Mutations in a minibinder against a bacterial pentapeptide repeat-containing protein

The target is a bacterial pentapeptide repeat-containing protein with this sequence: MADRKHGMPAPPTETTVRSADWDGRDLTGETYRRVLFVDVDMTELINRGSSFEECSFRNVRFNVSEHEDALFLNCTFSRCSFFDATFKGCKLTGSMFDGCSYGLLKVDGGDWSFVGLPGADLRGSALHGVRLREADLTGVRLEGAEVRRCDLSGAWLHSADLTGCDLRGSDLGDLDPHTVKLGKAVIDPYQATVVATALGLEVRA

The starting binder has this sequence: SEKAEMVASAVKQYSDHILSLKEKIKRSKRELGDSPAGLALERHLRAQVRNVRRRLRNYLRANPDHEVTEDVEALFDD

Computed backbone of the complex, before any changes:
Amino acid sequence: MADRKHGMPAPPTETTVRSADWDGRDLTGETYRRVLFVDVDMTELINRGSSFEECSFRNVRFNVSEHEDALFLNCTFSRCSFFDATFKGCKLTGSMFDGCSYGLLKVDGGDWSFVGLPGADLRGSALHGVRLREADLTGVRLEGAEVRRCDLSGAWLHSADLTGCDLRGSDLGDLDPHTVKLGKAVIDPYQATVVATALGLEVRA
Amino acid sequence: SEKAEMVASAVKQYSDHILSLKEKIKRSKRELGDSPAGLALERHLRAQVRNVRRRLRNYLRANPDHEVTEDVEALFDD
């Protein structure tokens, strides 16, 4: 199954965990490599420092889960739920998301570089201090969301809806304002000069 | 409105989660009774209920325009 839309096919897996009840489980320092999780309930999972490398998650519920200093490297998430999930200081480099839901998702810090979230509905989410370099955010819905102090260098935001999104502190240097909806987005004065410059204005003191 | 729909959806998800946990408690009592393992599992599940109730309560407090139904109020009863 090749779930990646902008690069390499999904990595193969070697072991399957199917239909398991991990609700409320505490994972500390565990390592999973090339595992397929199918129909697993990870609701209220407490994850401290565990690593998932080249894993695939299919129809996995991460609702109300808490992840701190965890790694999800080059993972694929298909039809997963992240309702009220929290990721603090996590590294999700290269992971891809397809058909997932994200109500009230909270991300605080960490490295989400090269993640694929095309078309994701992130309304109501809060992304604070996140490294999102080269992330595929094509067509994402971020109306009214918070994307604060994030590094968006090289991120793909074509067709994204940022209406009313609080962007303060985020790096907007690579944003093409012609390709996104920005009505009522909240920016700081420095970001205003960056956006004006991207529109072709000359900003002078 | 989109905000009202989002709030209603979130409240429903918290509600469904609490109901699912309450059902797990009933199942654990039927399967394990008052065994040491059954009591430990029940304690764990009730801690999860308290956590989700707290999240729901905080969310409702942050969204005071949302009308709380009797079904939702009942989720805070044991």

All structures here are modeled, and the binding effects estimated from them have not been tested experimentally.

The first variant, R55F, replaces an arginine on binder helix 2 that lies against target Val64 and Asp84 and forms salt bridges with Glu66 and Asp84. The predicted verdict is a loss. The variant cannot be placed reliably on the target, probably because phenylalanine offers those acidic residues no positive charge.

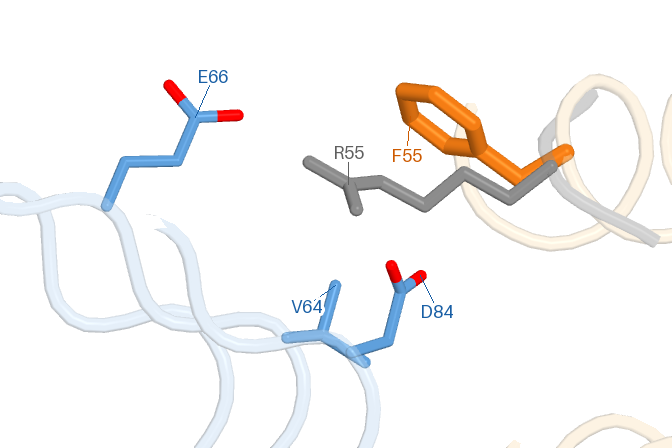
R55F overlaid on the earlier design's pose, with the old side chain gray, the new one orange, and target Val64, Glu66 and Asp84 blue. Each close-up shows one of several predicted models, with close polar atoms joined by dashes; the text counts only contacts that most of the models share.

R55Q swaps the same salt-bridging arginine for glutamine. When it is applied, contact with the target should weaken. Again no dependable pose emerges, which suggests that a neutral polar group cannot stand in for arginine's charge and reach.

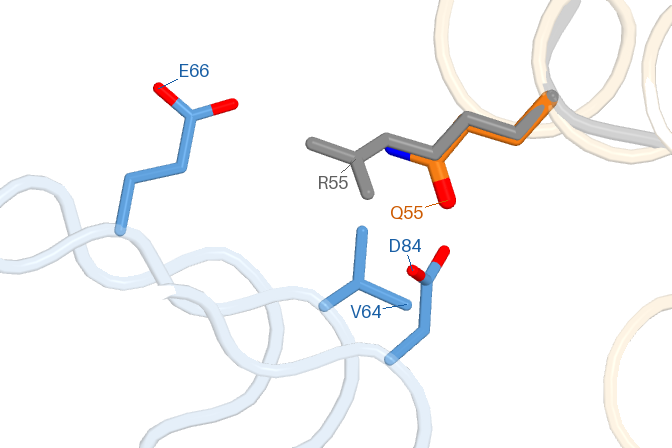
R55Q overlaid on the earlier design's pose, beside target Val64, Glu66 and Asp84.

V52R changes a helix 2 valine that only grazes target Glu44. The computed call is that binding is down. The pose is uncertain despite the acidic neighbor, so a long, charged side chain may fit poorly here.

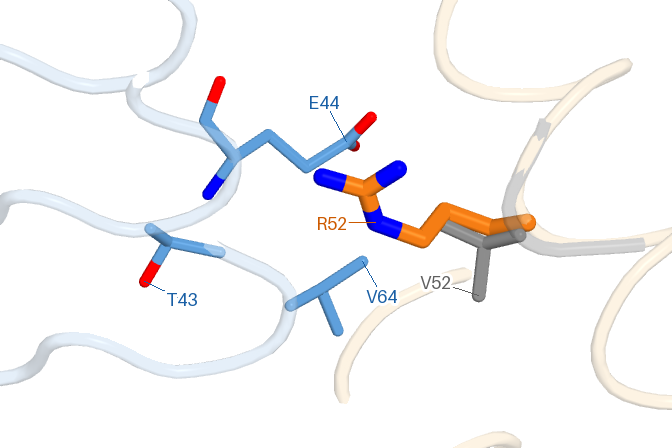
V52R overlaid on the earlier design's pose, near target Thr43, Glu44 and Val64.

Y14F removes the hydroxyl from a helix 1 tyrosine that rests against target Phe83, Asp84 and Leu104 and hydrogen-bonds to Asp84. With this mutation, affinity for the target is expected to decrease. The variant finds no convincing position. Since the ring is retained, the hydroxyl's bond to Asp84 is the likely missing piece.

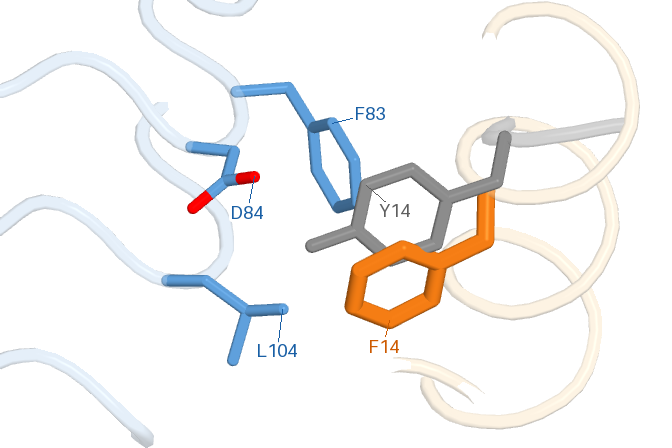
Y14F with target Phe83, Asp84 and Leu104.

H44K replaces a helix 2 histidine in faint contact with target Asp23 and Gly24. I'd call it a big predicted winner for binding the target. Binder Lys44 hydrogen-bonds to the backbone of both residues and settles against Gly24, presumably because its flexible chain reaches a loop that histidine hardly can. This variant becomes the working design.

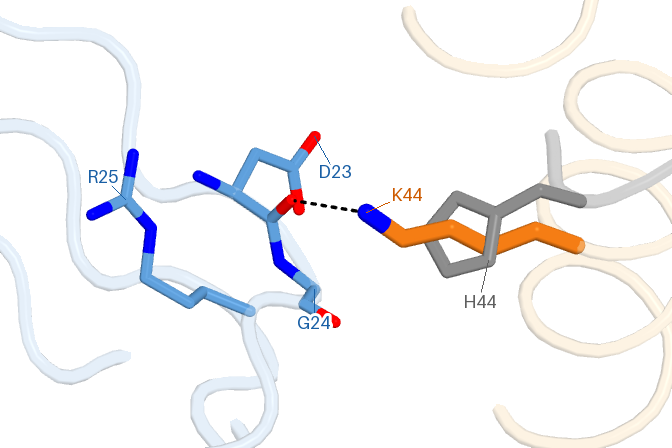
H44K with target Asp23, Gly24 and Arg25.

A10Q lengthens a helix 1 alanine that sits against target Phe83. In the prediction, the binder ends up binding far worse. Glutamine keeps that contact and adds target Leu104, so the contacts alone do not explain the result. The spot may be too tight for a larger residue.

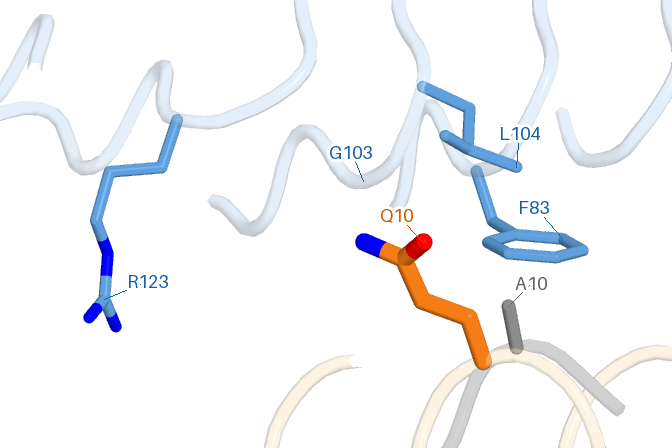
A10Q with target Phe83, Gly103, Leu104 and Arg123.

H17R replaces a helix 1 histidine that touches target Thr43, Glu44 and Val64 and hydrogen-bonds to Glu44. The modeled verdict is a gain. Arginine stays against target Thr43 and Glu44 and forms salt bridges with Asp23 and Glu44. These apparently outweigh the loss of the Val64 contact, of binder Lys24's salt bridge to target Asp21, and of binder Gln48's hydrogen bond to target Glu44. The working design now carries H44K and H17R.

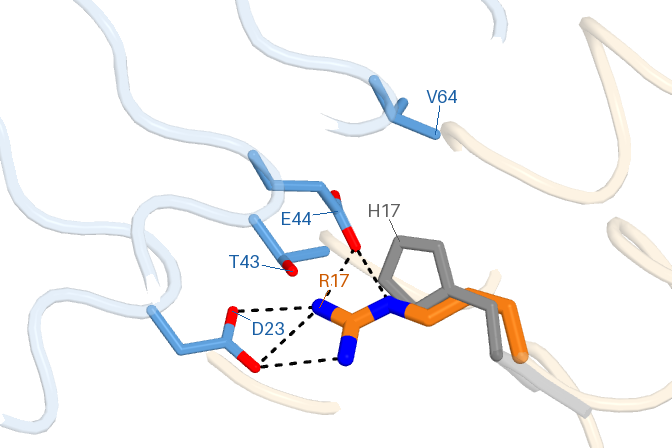
H17R with target Asp23, Thr43, Glu44 and Val64.

Q48N shortens a helix 2 glutamine that hydrogen-bonds to target Asp23 and leans on Glu44. Once it is applied, modeled contact with the target weakens sharply. Asparagine still touches Glu44 but loses the bond to Asp23, most likely because its amide falls short.

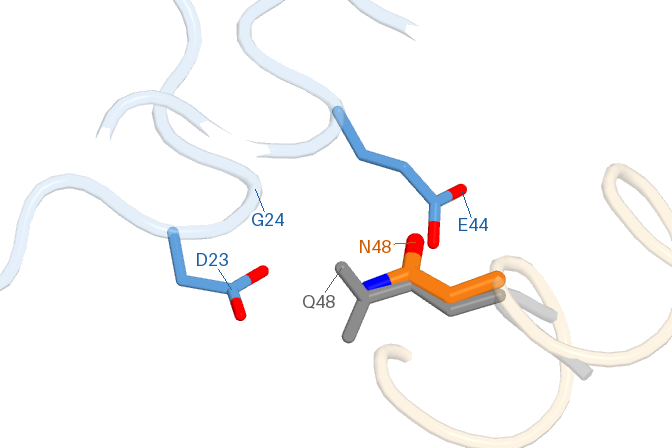
Q48N with target Asp23, Gly24 and Glu44.

A10M puts methionine in place of the alanine beside target Phe83. Here the call is that predicted binding is down. Methionine touches target Gly103 and Leu104 as well as Phe83. With both polar and hydrophobic replacements adding contacts yet faring worse, size looks like the shared problem.

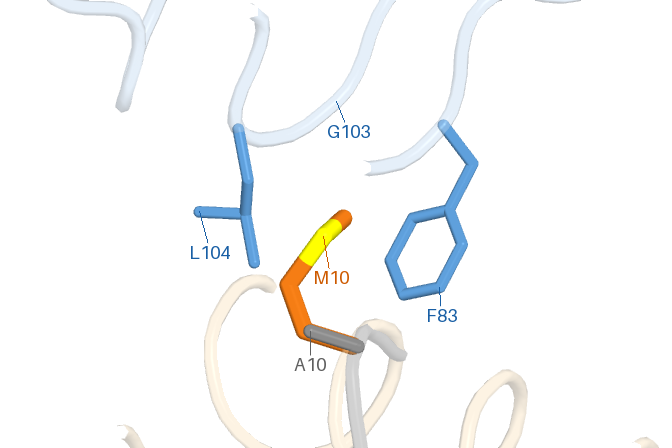
A10M with target Phe83, Gly103 and Leu104.

N51H changes a helix 2 asparagine that hydrogen-bonds to target Glu44. In that event, affinity is predicted to decrease. Histidine bonds to target Glu66 instead, suggesting that the original link is more useful or that the ring is harder to accommodate.

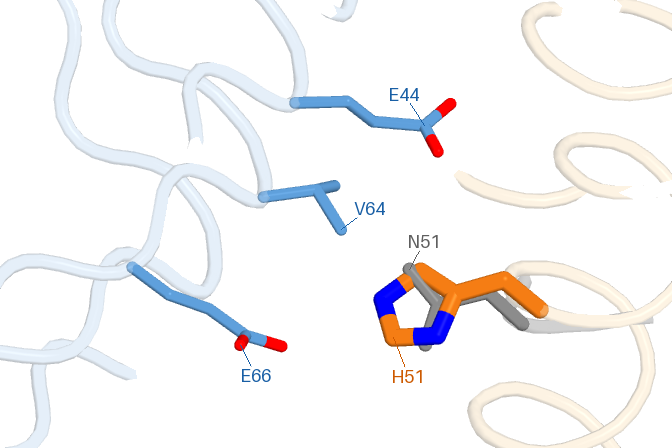
N51H with target Glu44, Val64 and Glu66.

L21I alters a helix 1 leucine that just brushes target Glu44. I'd call it neutral for predicted binding. Isoleucine makes the same marginal contact, consistent with its similar size and hydrophobicity. The working design keeps Leu21.

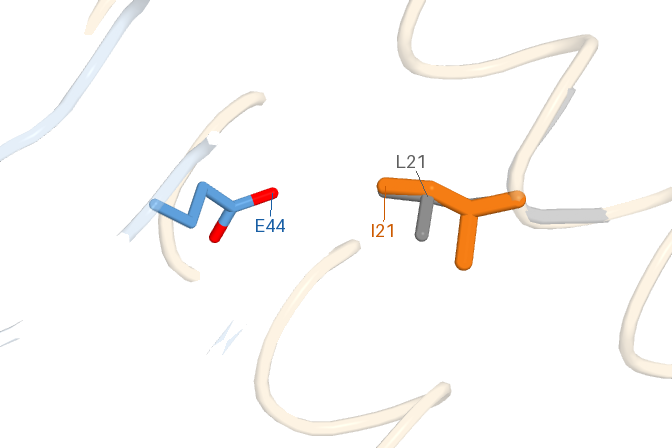
L21I with target Glu44.

L21F exchanges that leucine, at the fringe of target Glu44, for an aromatic residue. As for this mutation, the binder is expected to end up binding much worse. No trustworthy pose is available to show why, but a space that accepts leucine or isoleucine may not hold a rigid ring.

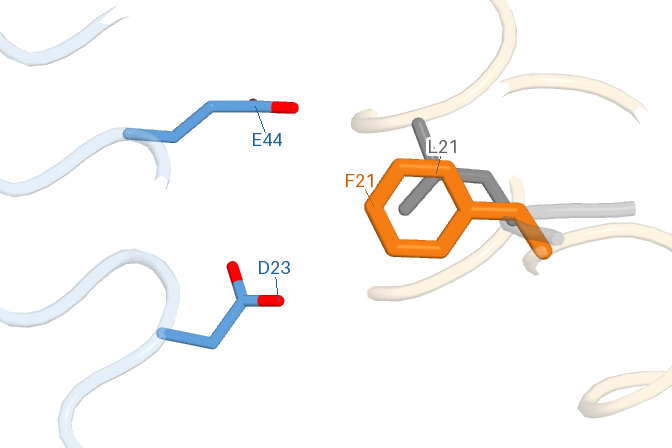
L21F with target Asp23 and Glu44.

R17Q replaces the arginine that pairs with target Asp23 and Glu44 and lies along Thr43. The computed verdict is a large loss. Glutamine touches Thr43 and hydrogen-bonds to Glu44, while binder Lys24 and Gln48 regain their links to target Asp21 and Glu44, respectively. These evidently do not make up for arginine's salt bridges.

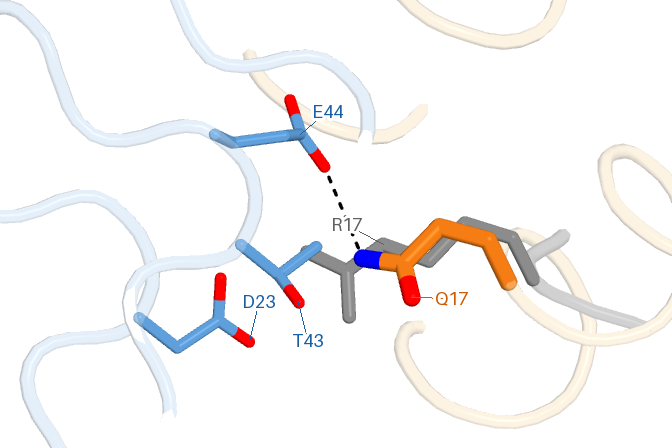
R17Q with target Asp23, Thr43 and Glu44.

R17K substitutes lysine for the same arginine between target Asp23 and Glu44. When it is applied, contact with the target should weaken greatly. The variant has no reliable pose, so charge alone seems insufficient. Arginine's broad guanidinium group can probably span the two acids in a way that lysine's amine cannot.

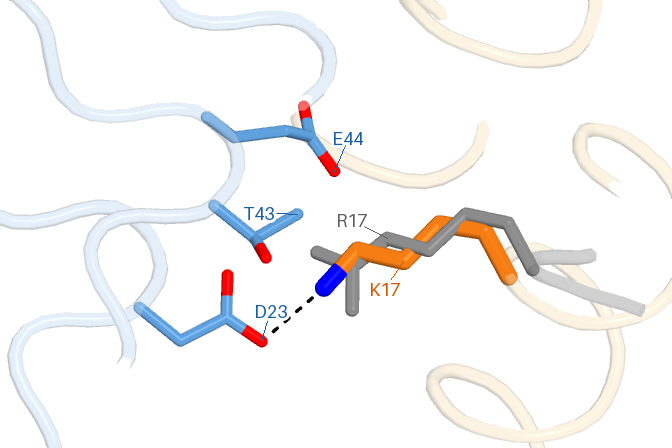
R17K with target Asp23, Thr43 and Glu44.

V52E introduces an acid where binder Val52 lightly meets target Glu44. The call from the model is that binding is far down. The binder's placement is unresolved. Repulsion from Glu44 could contribute, but arginine also fares poorly here, pointing to a preference for a compact, nonpolar residue.

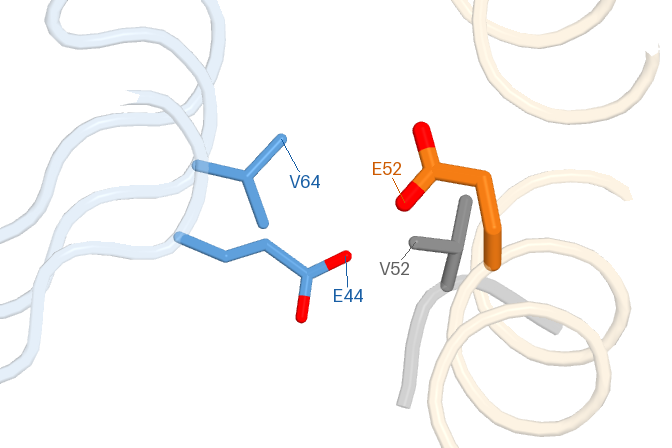
V52E with target Glu44 and Val64.

Q13W enlarges a helix 1 glutamine that rests on target Phe83. With this change, predicted affinity stays about where it is. Tryptophan keeps Phe83 and also reaches target Asn63 and Val64, so there appears to be room for bulk but little reward. The working design keeps Gln13.

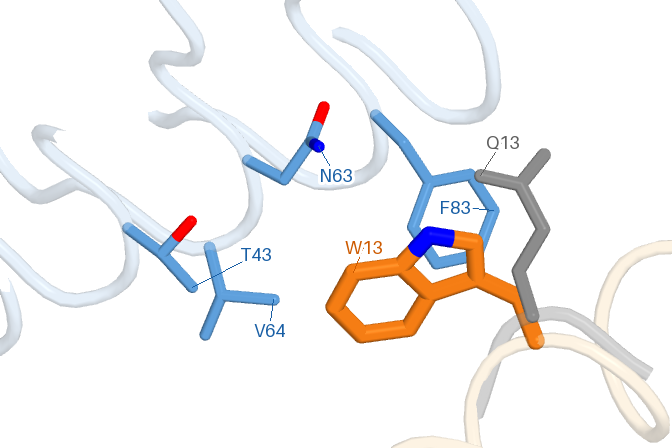
Q13W with target Thr43, Asn63, Val64 and Phe83.

The best design overall carries H17R and H44K and is predicted to bind far better than the start, with a confidently modeled interface. Its sequence is: SEKAEMVASAVKQYSDRILSLKEKIKRSKRELGDSPAGLALERKLRAQVRNVRRRLRNYLRANPDHEVTEDVEALFDD

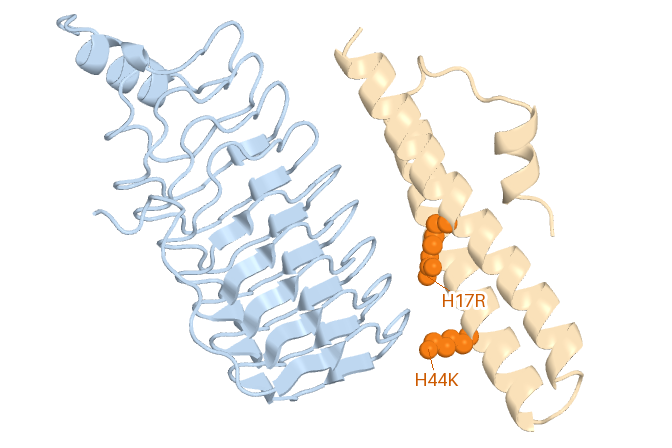
The final complex, with the target pale blue, the binder pale orange, and the H17R and H44K side chains as orange spheres.

The predictions favor a binder that meets this target's acidic residues with well-placed positive charges and hydrogen bonds. Around target Asp23 and Glu44, that means arginine at binder position 17, glutamine at 48 and asparagine at 51. Lysine is favored over histidine at binder position 44, although in the final model it only lies against target Gly24, without its earlier backbone bonds. Around target Glu66 and Asp84, the binder appears to need the charge of Arg55 and the hydroxyl of Tyr14.

Other modeled contacts come from positions that no variant changes, so their importance is unknown. Binder Glu2 pairs with target Arg123 and Arg141 while sitting near the like-charged target Glu143, and binder Lys24 pairs with target Asp23. Binder Met6 and Tyr59 rest on target Arg123 and Leu104, respectively.

Elsewhere on the binder, the predictions favor a small residue at position 10, leucine or isoleucine at 21 and valine at 52, while 13 accepts glutamine or tryptophan. They argue against bulk at 10 or 21, either charge at 52, and seemingly conservative swaps such as Y14F, R17K and Q48N that remove or reposition a bonding group.